Engineer: A charged aspartate stands out beside a stretch of alanine, leucine and isoleucine side chains on our target, an HD-GYP domain-containing protein from Deinococcus sp. 14RED07.

The target sequence is: SGGQSPVVVLAAEIALTHHERWDGQGYPQGLMGQEIPISGRIAAVADVLDALTSERPYKRAWMLPDALTEIHAQAGKQFDPQVVETLDHYLSRSCFEAGPRTISTDREKLG

The starting 79-residue minibinder is: MSAEVLEFLIPNIFHLIGIRRFAKYPPESYEEMMRALDRNEEEVKKLIKDEEIRRMMLETIREMKELVRKIYEAYLRRQ

Folding the sequences together gives this model.
Amino acid sequence: SGGQSPVVVLAAEIALTHHERWDGQGYPQGLMGQEIPISGRIAAVADVLDALTSERPYKRAWMLPDALTEIHAQAGKQFDPQVVETLDHYLSRSCFEAGPRTISTDREKLG
Amino acid sequence: MSAEVLEFLIPNIFHLIGIRRFAKYPPESYEEMMRALDRNEEEVKKLIKDEEIRRMMLETIREMKELVRKIYEAYLRRQ
């Protein structure tokens, strides 16, 4: 945009909303369902997937299928079900990767 | 939101989350991040037919590449 770059605007929206939960039990505003901007709904999934699959000094990284199983278990609760369903689609496609090595892109694991 | 718009946003949001991690650990993921962004840029050119959406996606990817480059350059200056 003329006043702000698209990346900065997107990052700000994510920062404000990515801790909201689809079921309304999140924070800071307690937004529910579609009240959460779509960028926040996607970032919630991406942030958790990143956290689960990342190696940490006191936390073992999960294999991607195990992380996805957990994310699917939270569909309709923490996460927007449509985002979770579409994530499976995107992770199976060769043209859109989920980012650097923090998330396995092994298609054999995604089905 | 339409499925088409959602399919457009998901990879961009994932890349943005990945840039946050890149900011913490620049040397391990710089080449991988740039290759992923380059590939996504090329696929957007081929696959996204709507001119307005395609332009928006390409602008965003190019800005993410510039941000990654700036982060890496700053990392190198501190070494």

Analyst: Every structure here, and every gain or loss in binding, is a computational estimate rather than a measurement. All mutations are in the binder. Each mutant is built on the best design so far, the baseline, and compared with it.

Engineer: How does p.Leu6Lys/p.Arg39Lys stack up against the starting design?

Analyst: Behind it in predicted binding. Position 6 in helix 1 trades a hydrophobic side chain for a charge, while position 39 in helix 2 stays positive. Neither design docks reliably, so contacts cannot explain the loss.

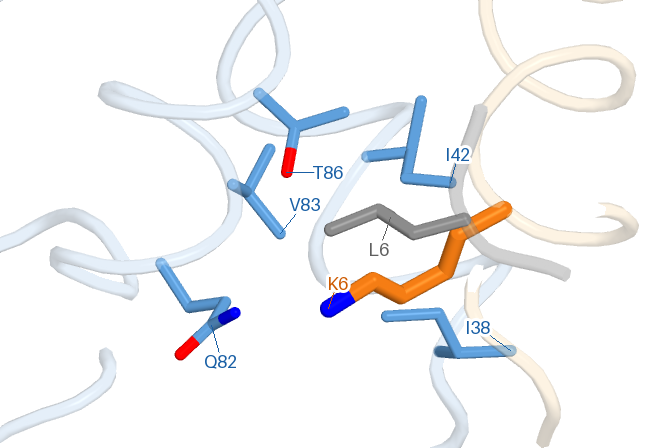
Close-up of p.Leu6Lys with target Ile38, Ile42 and Thr86, showing the old side chain in gray, the new in orange and target residues in blue. In every panel, a dashed line is a polar contact in that particular model; the text follows the consensus of the predictions, so the two can differ.

Engineer: What happens to predicted affinity with p.Ile13Ala/p.Met33Leu?

Analyst: It falls. Alanine removes nonpolar bulk from helix 1, and leucine replaces flexible methionine in helix 2. Less surface to bury could matter, but placement on the target remains uncertain.

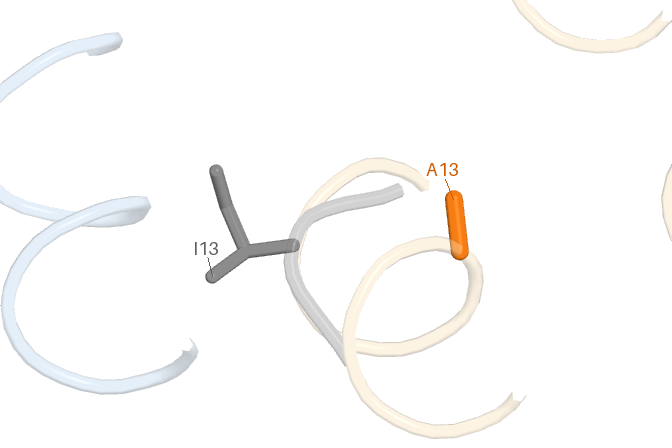
Close-up of p.Ile13Ala, with the old binder laid onto the new pose and no target residue near enough to draw.

Engineer: True or false: p.Leu6Gln/p.Val44Ile and the baseline should bind about equally.

Analyst: False; the mutant is predicted to bind worse. Position 44 in helix 2 grows slightly, and position 6 turns polar. Both polar replacements of Leu6 accompany losses, suggesting a hydrophobic preference, though neither comes alone or with a dependable pose.

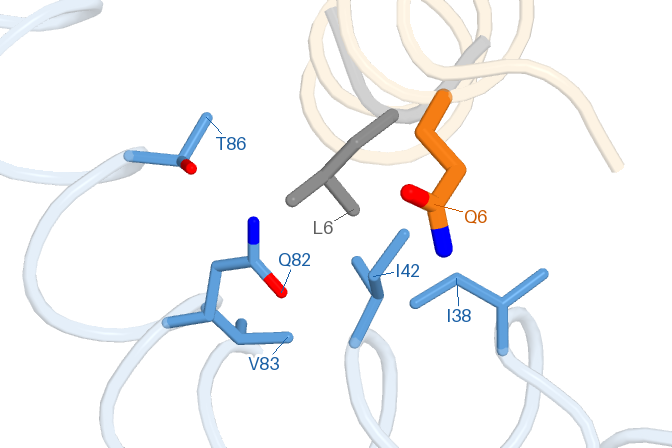
Close-up of p.Leu6Gln with target Ile38, Ile42, Gln82 and Thr86.

Engineer: Would p.Ile13Leu/p.Ala36Arg outcompete the baseline for the target?

Analyst: No, it is expected to lose. Leucine shifts the branch point at position 13, and arginine adds bulk and charge to helix 2. With docking unresolved, either could be responsible. The starting design stays.

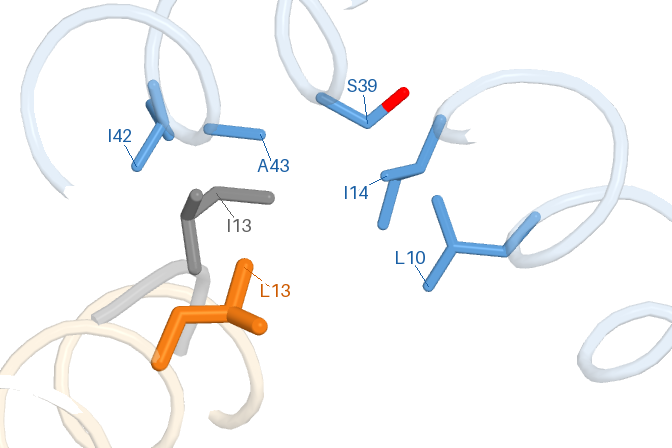
Close-up of p.Ile13Leu with target Leu10, Ile14 and Ile42.

Engineer: Where does p.Pro11Val/p.Phe14Leu stand against the baseline?

Analyst: Ahead in predicted binding, so it becomes the baseline. A credible pose now emerges, with Val11 against target Tyr90 and Phe96, and Leu14 against target Ala46 and Ala98. Replacing proline restores a backbone hydrogen-bond donor and may steady helix 1, while leucine may fit where a rigid ring does not. The two mutations arrive together, so their shares are unknown.

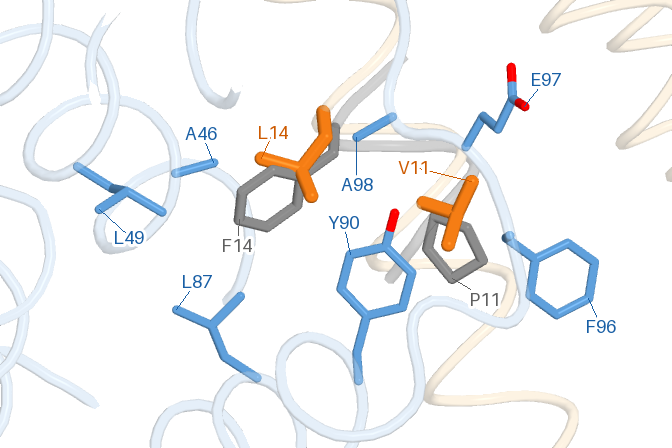
Close-up of p.Pro11Val/p.Phe14Leu with target Ala46, Tyr90, Phe96 and Ala98.

Engineer: Describe the change in predicted affinity with p.Arg21Phe/p.Glu32Tyr.

Analyst: It falls sharply. In the baseline, Arg21 on helix 1 forms a salt bridge with target Asp50 and a hydrogen bond to target Ser54, while Glu32 on helix 2 only grazes target Arg101. Phenylalanine can make neither of arginine's polar links, a likely reason the mutant has no settled pose.

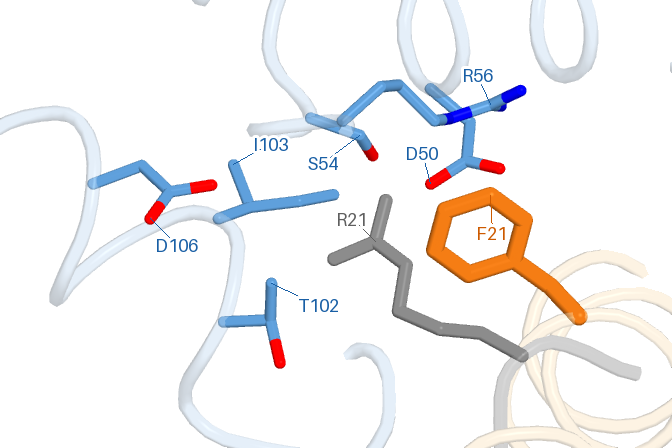
Close-up of p.Arg21Phe, laid onto the earlier design's pose, with target Asp50, Ser54 and Arg56.

Engineer: Claim: p.Leu14Tyr/p.Arg21Met binds about as well as the baseline. True or false?

Analyst: False; modelled binding is far worse, and the docking becomes unreliable. Methionine is long but uncharged, so it too cannot form the salt bridge with target Asp50. Tyrosine may also crowd the spot where Leu14 meets target Ala46 and Ala98.

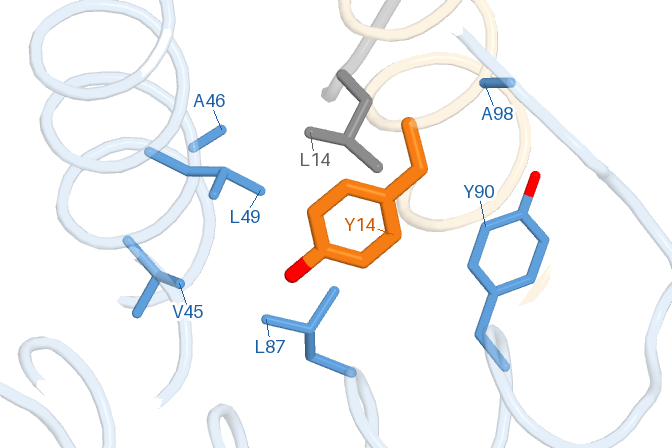
Close-up of p.Leu14Tyr with target Ala46, Leu49, Leu87 and Ala98.

Engineer: Would p.Glu32Ala/p.Glu43Trp beat the baseline to the target?

Analyst: No, the prediction has it losing, with its placement in doubt. Helix 2 gives up two acids and gains a bulky ring. Yet Glu32 only brushes target Arg101 and Glu43 has no consistent partner, so the baseline contacts explain little.

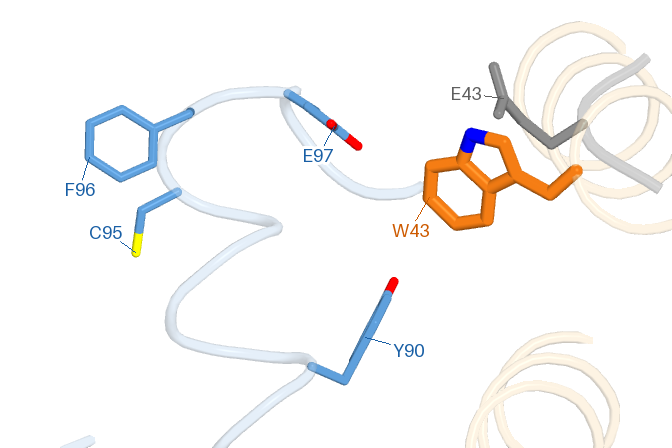
Close-up of p.Glu43Trp with target Tyr90, Cys95, Phe96 and Glu97.

Engineer: How does p.Gly18Thr/p.Tyr25Gly compare with the baseline?

Analyst: Far behind in computed binding, with no clear pose. Gly18 in helix 1 just reaches target Pro100, so a branched threonine might obstruct that approach. Tyr25 makes no lasting target contact, but glycine there could loosen the binder's loop.

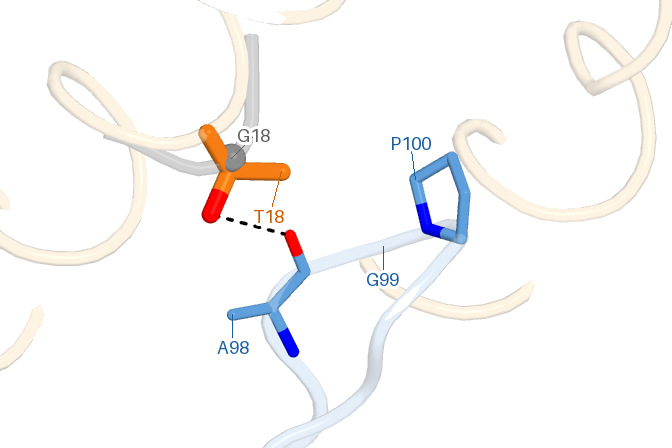
Close-up of p.Gly18Thr with target Ala98, Gly99 and Pro100.

Engineer: How does predicted affinity respond to p.Leu9Gly/p.Ile17Val?

Analyst: It drops steeply, and the pose becomes uncertain. Ile17 lies against target Ala46, Asp47 and Asp50, and valine is a carbon shorter. Leu9 only skims target Ile38 and Ile42, but glycine is a poor helix former. Both the packing and the stability of helix 1 may suffer.

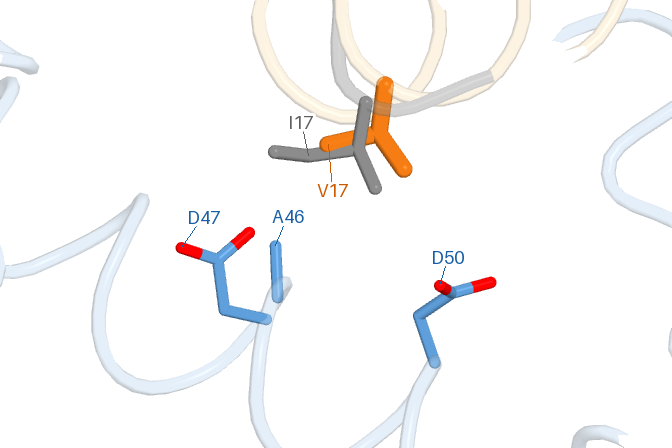
Close-up of p.Ile17Val with target Ala46, Asp47 and Asp50.

Engineer: True or false: p.Thr60Val/p.Glu63Asp is about level with the baseline.

Analyst: False; it is predicted to bind worse and no longer docks convincingly. On helix 3, Glu63 rests against target Pro6 and Val7, which Thr60 lightly touches. Aspartate keeps the charge but may lack the reach, although the loss of threonine's hydroxyl could also contribute.

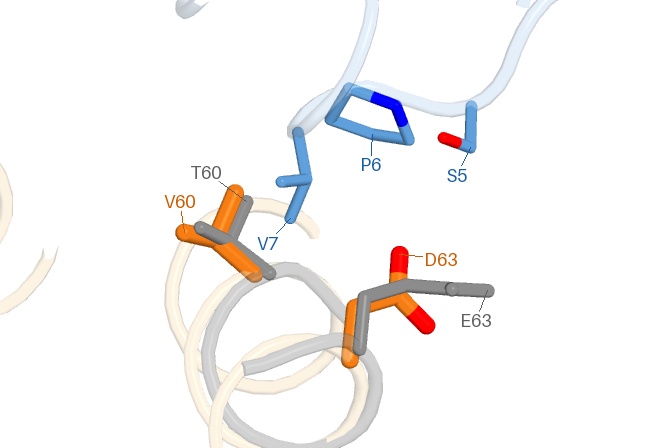
Close-up of p.Thr60Val/p.Glu63Asp with target Ser5, Pro6 and Val7.

Engineer: Would p.Arg39Asn/p.Asn40Glu win a competition with the baseline?

Analyst: No, it is expected to lose, and its pose is doubtful. Neither helix 2 residue steadily engages the target in the baseline, so direct contacts offer no explanation. The mutations do make this stretch more negative.

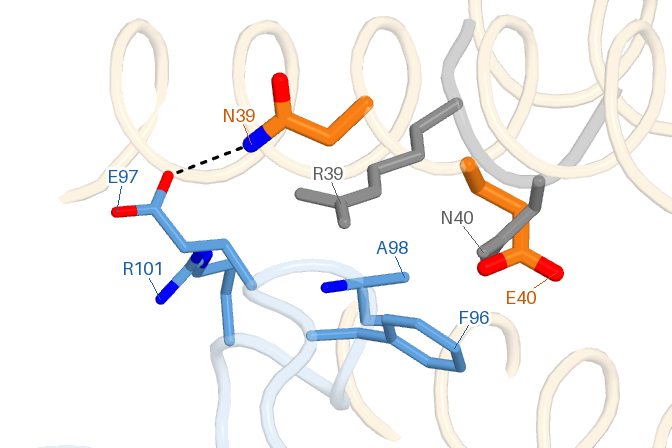
Close-up of p.Arg39Asn/p.Asn40Glu with target Phe96, Glu97 and Arg101.

Engineer: How does p.Glu7Tyr/p.Leu14Ala stack up?

Analyst: Far behind the baseline in predicted binding, without a reliable placement. Glu7 on helix 1 leans on target Tyr90 and forms a salt bridge with target Arg93, which tyrosine cannot reproduce. Alanine probably leaves a gap by target Ala46 and Ala98. Position 14 may need a medium-sized side chain, though it never changes alone.

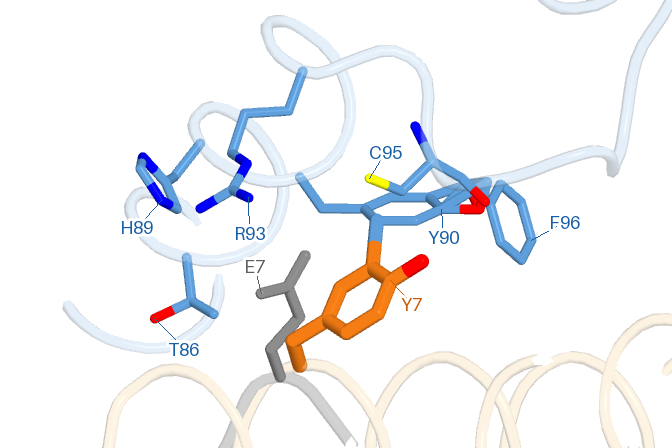
Close-up of p.Glu7Tyr with target Thr86, Tyr90 and Arg93.

Engineer: What does p.Thr60Asp/p.Met64Ile do to predicted affinity?

Analyst: It lowers it, and the docking is again unclear. In the baseline, Thr60 grazes target Pro6 and Val7, and Met64, also on helix 3, just reaches that valine. A charge may sit poorly on this nonpolar patch, or branched isoleucine may disturb the helix.

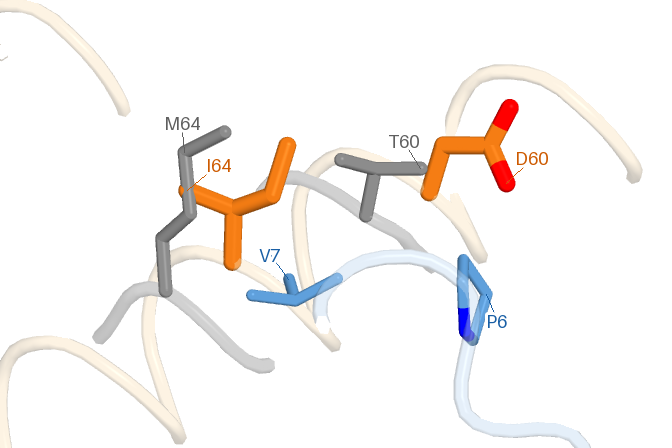
Close-up of p.Thr60Asp/p.Met64Ile, laid onto the earlier design's pose, with target Pro6 and Val7.

Engineer: Claim: p.Phe8Gln/p.Pro27Gly and the baseline bind about equally. True or false?

Analyst: False; the mutant is predicted to bind far better and becomes the baseline. Phe8 on helix 1 has no steady partner, and Gln8 only brushes target Arg93. Loop position 27 makes no stable contact either way. However, the pose shifts, bringing binder Glu7 against target Thr86 and binder Ile10 against target Val83. The benefit looks indirect: a more flexible loop, removal of the ring, or both may help helix 1 seat itself.

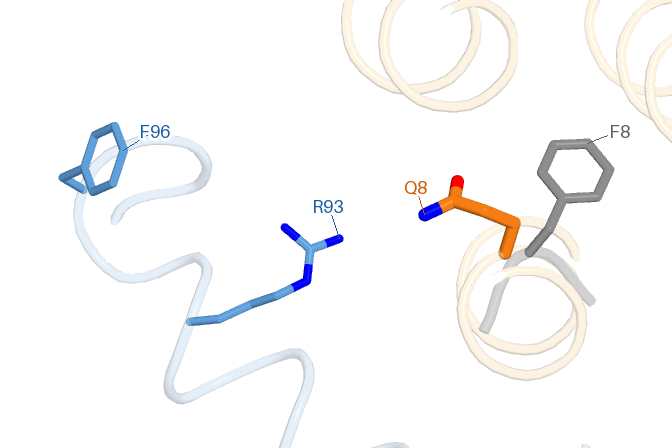
Close-up of p.Phe8Gln with target Arg93 and Phe96.

Engineer: Would p.Glu7Tyr/p.Ile13Tyr outcompete this baseline?

Analyst: No, it is predicted to lose heavily, with no trustworthy pose. Ile13 nestles among target Leu10, Ile14, Ser39, Ile42 and Ala43, a mostly nonpolar hollow that may be too tight for tyrosine. Replacing Glu7, which lies on target Thr86 and Tyr90, again sacrifices the salt bridge to target Arg93.

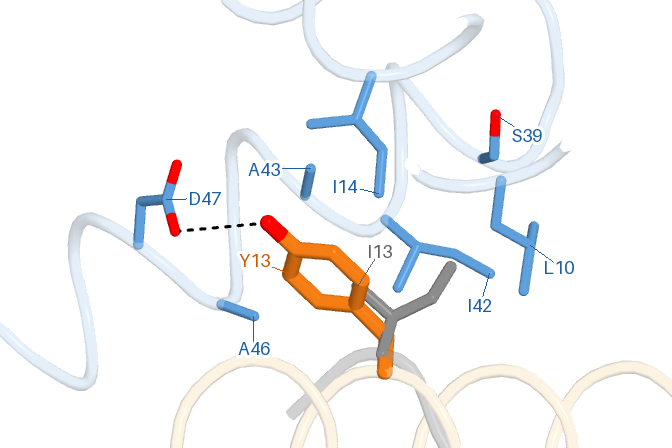
Close-up of p.Ile13Tyr with target Leu10, Ile14, Ser39, Ile42 and Ala43.

Engineer: Where does p.Leu9Ile/p.Glu32Asp land relative to the baseline?

Analyst: Far behind in modelled binding. Ile9 settles against target Ile42, which Leu9 only skims, while the shorter Asp32 loses faint contacts with target Asp106 and Arg107. The pose shifts, and binder Arg20 gains a salt bridge with target Asp50. These contacts do not explain so large a loss, and they show that new interactions need not mean a better design.

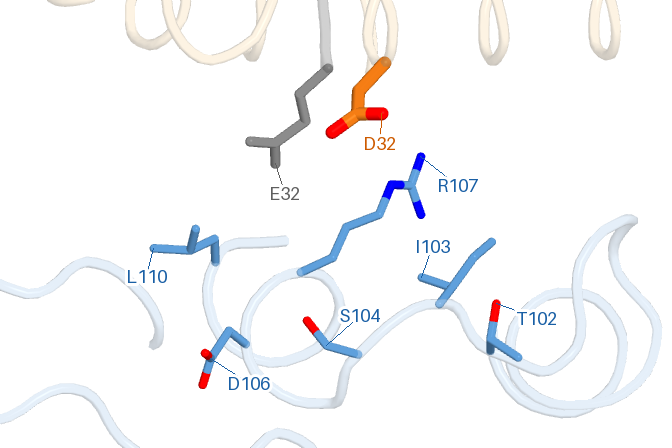
Close-up of p.Glu32Asp with target Ile103, Asp106 and Arg107.

Engineer: Describe the change in predicted affinity with p.Asn12Ile/p.Glu51Pro.

Analyst: It rises, and both mutations are kept. Asn12 on helix 1 has no regular partner, whereas the hydrophobic Ile12 lightly touches target Leu10. Position 51, near the start of helix 3 where proline is often tolerated, has no steady contact before or after. The binder shifts so that its Leu9 meets target Ile38 and its Leu14 meets target Phe96. That broader nonpolar packing may explain the gain, but neither mutation can be credited alone.

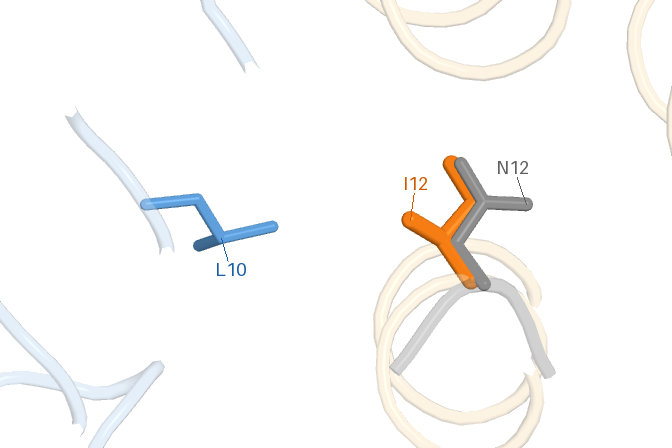
Close-up of p.Asn12Ile with target Leu10.

Engineer: Which design is best overall?

Analyst: That one, carrying p.Phe8Gln/p.Pro11Val/p.Asn12Ile/p.Phe14Leu/p.Pro27Gly/p.Glu51Pro. Its predicted binding is far better than the starting design's, and its interface is modelled with confidence.

Its sequence is: MSAEVLEQLIVIILHLIGIRRFAKYPGESYEEMMRALDRNEEEVKKLIKDPEIRRMMLETIREMKELVRKIYEAYLRRQ

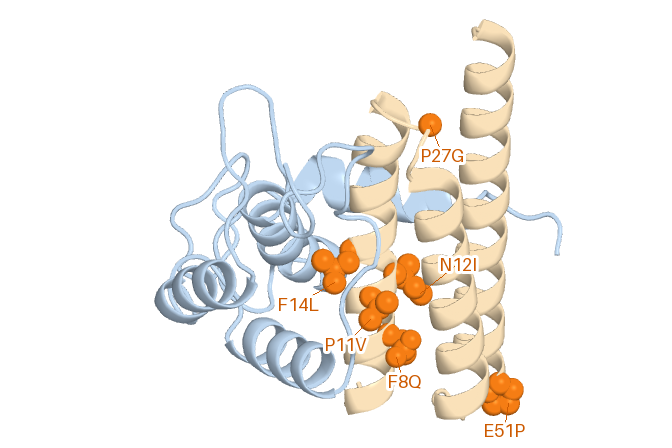
The whole final complex, with the target pale blue, the binder pale orange and side chains that differ from the start as orange spheres.

Engineer: What does this target want from a binder?

Analyst: The predictions favor a helix with an aliphatic face. Binder Leu6, Leu9 and Ile10 cover the patch around target Ile38, Ile42 and Thr86, and binder Ile13 fills the neighbouring hollow. Binder Val11, Leu14 and Ile17 continue the packing across target Tyr90, Phe96 and Ala46.

They also favor complementary charges around that face. Binder Glu7 and Glu43 pair with target Arg93, while binder Arg20 and Arg21 pair with target Asp47 and Asp50, respectively. On helix 3, the long Glu63 hydrogen-bonds to target Ser5 and the backbone of target Val7.

Because the mutations come in pairs, the warnings are inferences. In the binder, the predictions argue against removing the charge at 7 or 21, making 6 polar, putting aromatic rings at 13 or 14, shortening 13, 14, 17 or 63, and enlarging Gly18. They also favor keeping helix 1 regular, without glycine at 9 or proline at 11.